Side-chain replacements in a nanobody designed against shikimate kinase

The target is shikimate kinase from a Gammaproteobacteria bacterium: MNIFIVGPMGSGKSTVGKIISSELFLTFYDTDAEIESRTGASIDWIFDLEGEEGFRKRESGILGELAELNSIVLSTGGGIILSDSNRDTLSSRGTVFYLATPINVQLERTSKDKDRPLLKDGDPGKILEKLHDERVSLYEEVADYVVNTENLSSQEVASEIIKLVKNYG

The starting nanobody, numbered sequentially like the target, is: EVQLVESGGGQVETGGSLRLSCQASGSISSIKRMAWFRQRPGKEREFVATIEFYEDYITYGSSVKGRFTISRDNAKSTVYLQMNSLKPEDTAVYYCYARQWGRTSWGQGTQVTVSS

The predicted pose of the binder on its target:
Amino acid sequence: MNIFIVGPMGSGKSTVGKIISSELFLTFYDTDAEIESRTGASIDWIFDLEGEEGFRKRESGILGELAELNSIVLSTGGGIILSDSNRDTLSSRGTVFYLATPINVQLERTSKDKDRPLLKDGDPGKILEKLHDERVSLYEEVADYVVNTENLSSQEVASEIIKLVKNYG
Amino acid sequence: EVQLVESGGGQVETGGSLRLSCQASGSISSIKRMAWFRQRPGKEREFVATIEFYEDYITYGSSVKGRFTISRDNAKSTVYLQMNSLKPEDTAVYYCYARQWGRTSWGQGTQVTVSS
């Protein structure tokens, strides 16, 4: 059983994923954390040195490796779905949950995170809206389930995912 | 495998309405959600509306919310898209989508043309 969590930055993917992994006795991974661990560099620094294209190549490589594992919960970076091959990997290797999160919630959660290179330039709210418009179709396409996180705590979101996995497959 | 057949497309004037249908056949018992996507001229395919079979949870794309309504019948093999207050920017090929566990099925699409 592999549970893959996709969604925008600030949707709570890692927090939700850690709760699920603890409750179901699965191993938790986070693609951004794995990239940082293996390179010894922050996501911000990788973007500065290698650009977004370089980061996306690392992201796809890490996804391909982690998706070969079993019994994991994987929190993915918000842009992981931009690659056709990444979407194929996610779809074929696990159950995909899209955390649909309102822009205002994303904005509040990301305002305290200085390692968000895509939010460095300009108005974060407008950037998040643009990212949503560019990505929502890809999140919806790849997802087995869509979970609306509006007015739900991370525990409540995790509980809904666990219910879906146990009762509906 | 699931086969999806769209119908109900056509030409309509601005402000008009159309109702699209998508009938699913084949291995339909494992379908988790169905959706409508569209591809406007010169654009990437974009999300329009989804319905989760689990609790009939529904989500709409921002450009169609309040104007379009997705629904399904009690037989659960047909999904509809009621399109009201149509605009020229709604002109597109509309595709039915079905998601089974890790597998995606697409219809061949139906053309909707909204004239000025």

All structures and binding outcomes are computed from modelled interfaces rather than measured.

The first step makes the nanobody replacements Glu52→Tyr in CDR2 and Tyr97→Gln in CDR3. Glu52 contacts target Tyr145 and Val146, and Tyr97 contacts target Glu141. Probably, the pair leaves the nanobody binding more tightly, and it becomes the working design. Tyr52 spreads across target Asp144 to Val146 and hydrogen-bonds to Glu140, while Gln97 preserves a bond to the Glu141 backbone. Removing a negative charge beside this acidic patch plausibly helps.

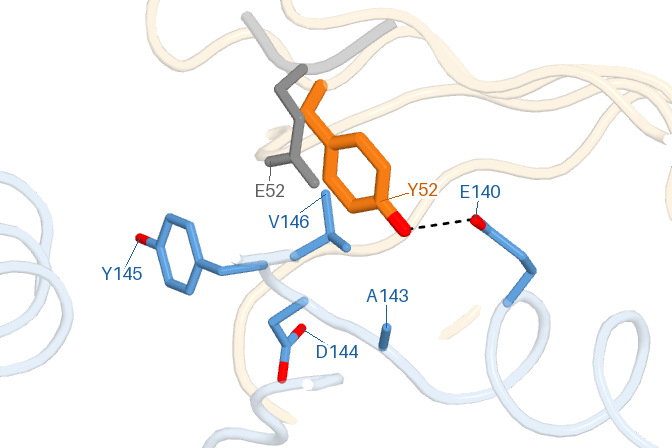
Glu52→Tyr beside target Glu140 and Ala143 to Val146, with the old side chain gray, the new orange and target residues blue. Here and below, any dashes link polar atoms that lie close in one sampled model; some don't hold up in repeat predictions, and the text doesn't count them.

Lys32→Arg in CDR1 comes with Thr50→Met in CDR2. Lys32 rests on target Asp144 and Tyr145, and Thr50 hydrogen-bonds to target Glu140. The resulting nanobody is predicted to bind far more loosely than the working design. No reliable pose emerges, perhaps because methionine lacks threonine's hydroxyl.

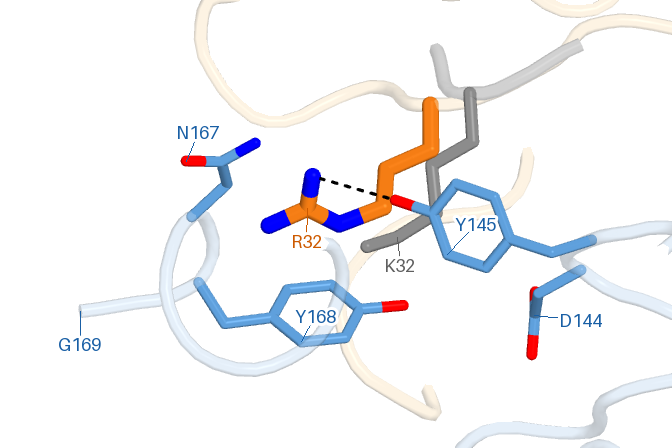
Lys32→Arg near target Asp144, Tyr145 and Tyr168.

Tyr54→Phe and Thr59→Phe alter CDR2, where Tyr54 lies against target Tyr145, Leu164 and Tyr168, and Thr59 hydrogen-bonds to target Glu140. The pair appears highly detrimental to predicted binding. The placement is uncertain, and either lost hydroxyl could matter.

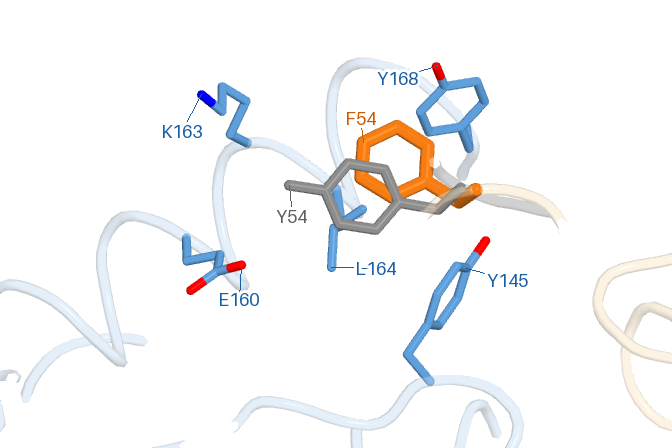
Tyr54→Phe near target Tyr145, Leu164 and Tyr168.

Lys32→Arg is next paired with Thr104→Ser in CDR3. Lys32 hydrogen-bonds to target Tyr145 and Gly169, while Thr104 grazes target Ser91. These replacements probably tighten binding, and both are retained. Arg32 forms a salt bridge with target Asp144, a plausible benefit, whereas Ser104 only brushes Glu141. This implicates Met50 in the earlier loss.

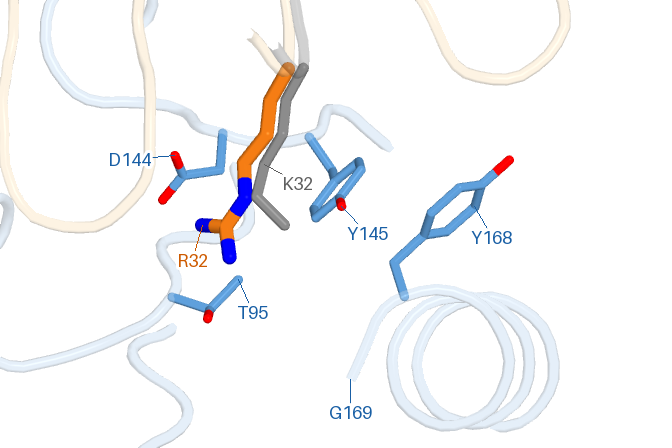
Lys32→Arg beside target Asp144 and Tyr145.

Thr59→Pro and Gly102→Ser change a hydrogen-bond partner of target Glu140 and a CDR3 residue skimming target Ser91 and Ser92. The result is a much looser predicted binder, with no dependable pose. Proline cannot donate the bond, and serine may restrict a conformation that glycine permits.

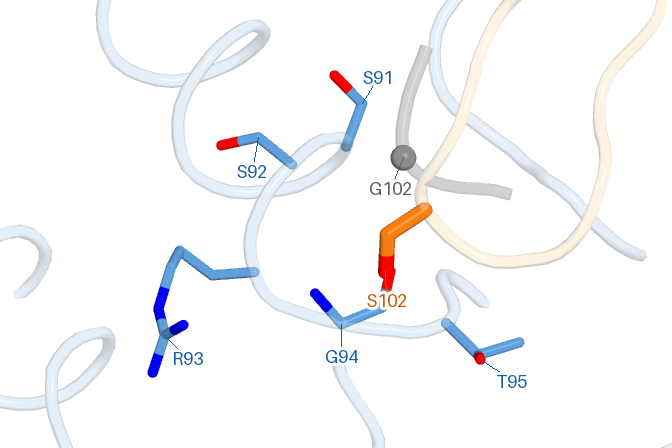
Gly102→Ser near target Ser91 to Thr95.

Tyr57→Val and Thr59→Tyr replace the CDR2 residues touching target Val146 and Glu140, respectively. They appear strongly detrimental to modelled binding. Tyr59 reaches Val146 as Val57 largely withdraws, but neither position 59 nor nanobody Thr50 now bonds to Glu140. The relocated ring seemingly cannot compensate for these polar contacts.

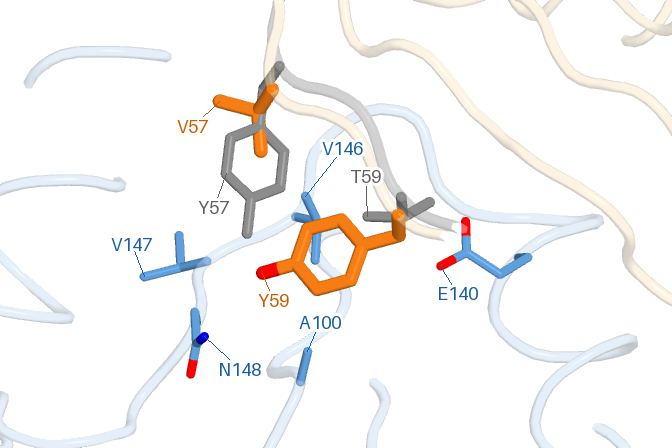
Thr59→Tyr and Tyr57→Val near target Glu140 and Val146.

Arg99→Leu and Ser104→Tyr both fall in CDR3. Arg99 forms a salt bridge with target Asp144 and bonds to the Ser91 backbone, while Ser104 is marginal to target Glu141. Probably, the pair leaves binding far weaker. No convincing pose is found; leucine's lack of charge is a likely cause, though tyrosine's bulk may contribute.

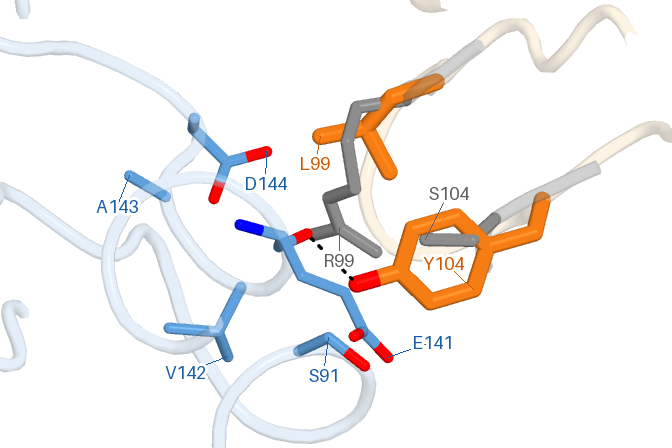
Arg99→Leu and Ser104→Tyr near target Ser91, Glu141 and Asp144.

Gly102→Asn and Ser104→His enlarge residues lying lightly against target Ser91 and Ser92, and Glu141, respectively. This variant is expected to bind much more loosely than the working design. Yet Asn102 meets Ser92 and His104 bonds to the Glu141 backbone, so the contacts do not explain the loss.

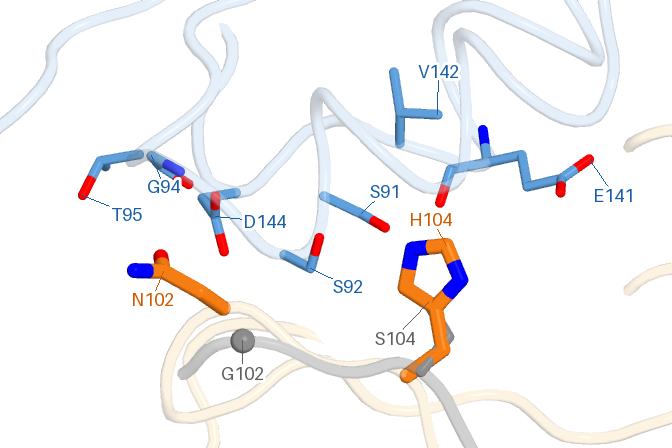
Gly102→Asn and Ser104→His near target Ser91, Ser92 and Glu141.

Tyr54→Phe accompanies Gln97→Tyr. Tyr54 contacts target Leu164 and Tyr168, and Gln97 bonds to the target's Glu141 backbone. The combination appears very unfavorable to predicted binding. Tyr97 keeps that bond, but Phe54 loses Leu164, and nanobody Thr50 and Tyr52 lose their bonds to Glu140, suggesting a disturbance spreading through CDR2.

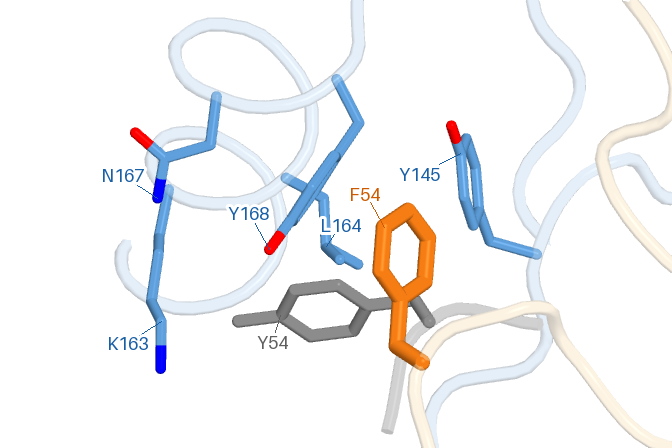
Tyr54→Phe near target Leu164 and Tyr168.

Tyr54→Ile and Arg99→Trp replace the ring against target Leu164 and Tyr168 and the charge paired with target Asp144. In all likelihood, they weaken binding greatly. The model gives no trustworthy pose. Tryptophan, like leucine, cannot form the salt bridge, although losing the ring may also matter.

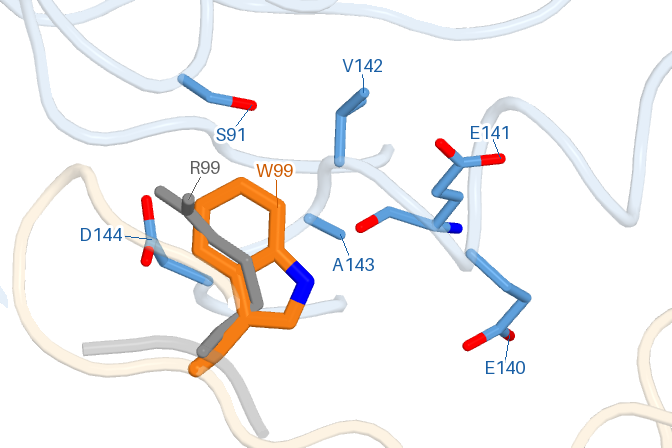
Arg99→Trp, laid onto the working design's pose, near target Ser91 and Asp144.

Arg32→Lys and Arg99→Lys exchange two arginines that both form salt bridges with target Asp144. The result is predicted to bind more tightly and becomes the working design. Lys99 keeps its bridge and bonds to the target's Val142 backbone, while Lys32 trades its bridge for a hydrogen bond to Tyr145. The slimmer lysine may fit position 99 better, but neither replacement is tested alone.

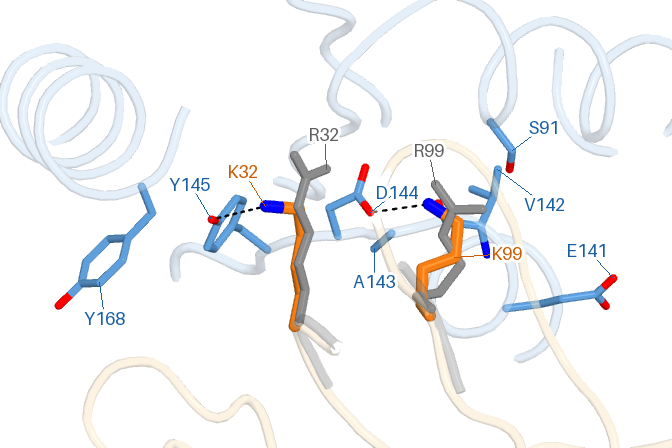
Arg99→Lys and Arg32→Lys near target Val142, Asp144 and Tyr145.

Lys32→Arg now joins Trp101→Pro in CDR3. Lys32 contacts target Asp144 and Tyr145, whereas Trp101 scarcely reaches target Gly169. The pair appears beneficial to predicted binding and is carried forward. Arg32 extends to target Tyr168, and Pro101 settles against Thr95 and Asp144. The backbones of nanobody Gln100 and Gly102 gain bonds to target Asp144 and Gly94, suggesting that proline shapes the loop for a closer approach.

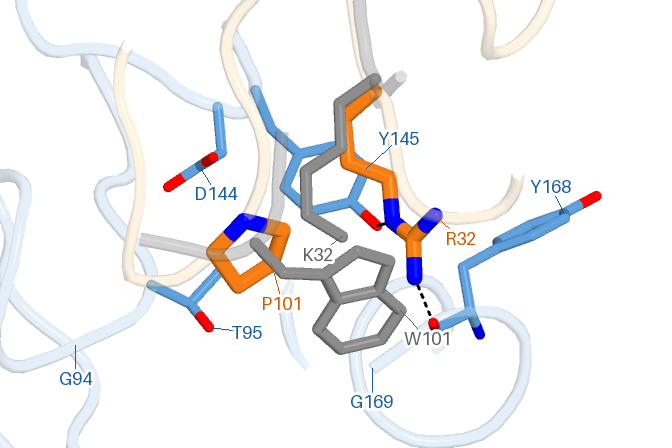
Lys32→Arg and Trp101→Pro near target Thr95, Asp144 and Tyr168.

Arg32→Ser is combined with Tyr52→Trp. Arg32 spans target Asp144, Tyr145 and Tyr168, while Tyr52 covers target Ala143 to Val146 and bonds to Glu140. Probably, this leaves the nanobody binding far less tightly. Ser32 falls short of Tyr168, Trp52 loses Glu140, and the backbone bonds just gained by CDR3 disappear. Both reach and hydroxyl placement may matter.

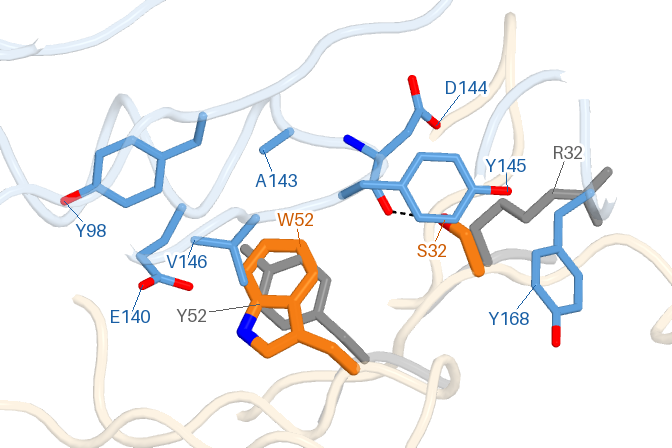
Tyr52→Trp and Arg32→Ser near target Glu140, Tyr145 and Tyr168.

Tyr52→Phe and Pro101→Leu remove the hydroxyl bonded to target Glu140 and the ring against target Thr95 and Asp144. The outcome is a far looser predicted binder, without a credible pose. Either the missing bond or a more flexible loop could be responsible.

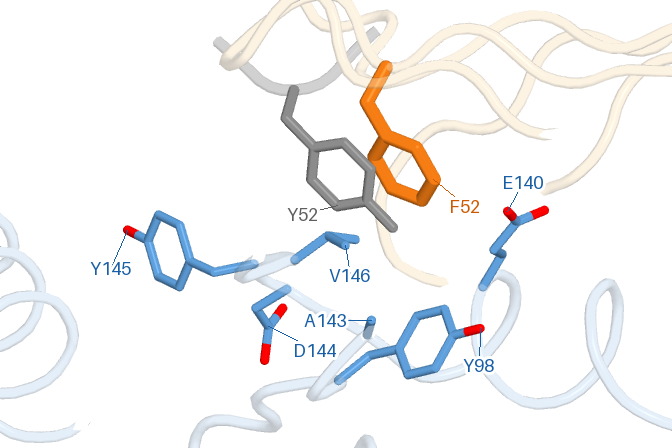
Tyr52→Phe near target Glu140, Tyr145 and Val146.

Arg32→Lys is paired with Gln100→Arg in CDR3. Arg32 contacts target Asp144, Tyr145 and Tyr168, and the Gln100 backbone bonds to Asp144. The pair appears inconsequential for predicted binding, and the working design stands. Lys32 retains Tyr145 and the Tyr168 backbone bond, while Arg100 only grazes target Ser91 and Asp144. Added charge near this acidic surface may offset lost hydrogen bonds, including those from nanobody Tyr54 to target Glu160 and from Gly102 to target Gly94.

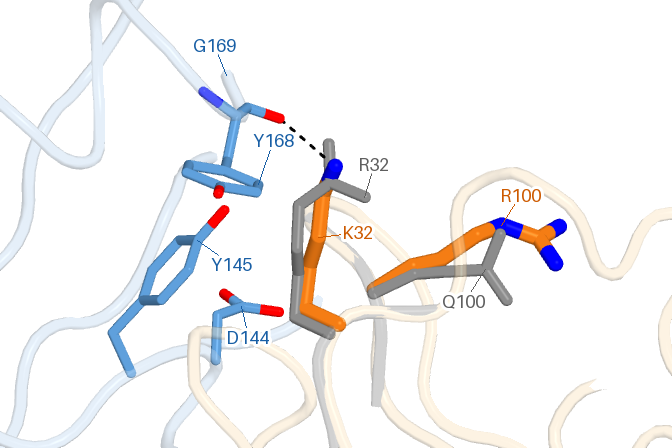
Arg32→Lys and Gln100→Arg near target Asp144, Tyr145 and Tyr168.

Tyr52→Arg and Lys99→Arg replace the ring bonded to target Glu140 and the lysine paired with target Asp144. Binding probably becomes much weaker, and no reliable pose results. Since earlier working designs accommodate Arg99, Arg52 is the likelier cause, its charge perhaps a poor substitute for aromatic packing.

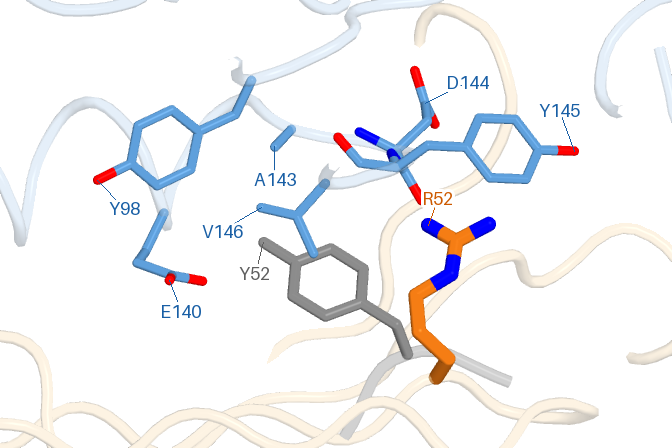
Tyr52→Arg, laid onto the working design's pose, near target Glu140 and Ala143 to Val146.

The best design overall carries Lys32→Arg, Glu52→Tyr, Tyr97→Gln, Arg99→Lys, Trp101→Pro and Thr104→Ser. Its interface is confidently modelled, and it is predicted to bind far more tightly than the starting nanobody.

Its sequence is: EVQLVESGGGQVETGGSLRLSCQASGSISSIRRMAWFRQRPGKEREFVATIYFYEDYITYGSSVKGRFTISRDNAKSTVYLQMNSLKPEDTAVYYCQAKQPGRSSWGQGTQVTVSS

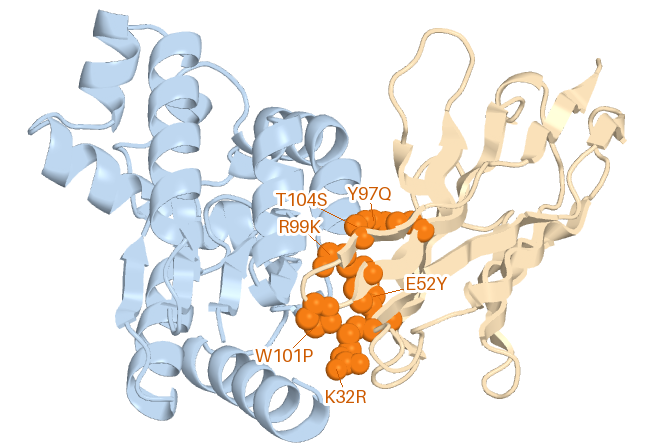
The final complex, with the target pale blue, the nanobody pale orange and side chains differing from the start as orange spheres.

The predictions favor a binder that meets the target's acidic patch with hydroxyls and well-placed positive charges. Target Glu140 takes hydrogen bonds from nanobody Thr50, Tyr52 and Thr59, with Tyr52 also covering the adjoining loop and strand. Target Asp144 suits a basic residue at nanobody position 99, lysine in the best design, and target Tyr145 and Tyr168 suit a long arginine or lysine at position 32. Target Glu141 is met by nanobody Gln97, Arg33 and framework residues Phe37, Arg45 and Trp106. Nanobody Tyr54 and Tyr57 cover target Leu164 and Val146, respectively, while Pro101 and Gly102 lie close against the target's Gly94 and Thr95.

The predictions disfavor removing the hydroxyls around target Glu140, replacing nanobody Tyr52 or Tyr54, making position 99 hydrophobic, and enlarging positions 102 or 104. Because every step pairs replacements, these preferences remain inferences about the individual positions.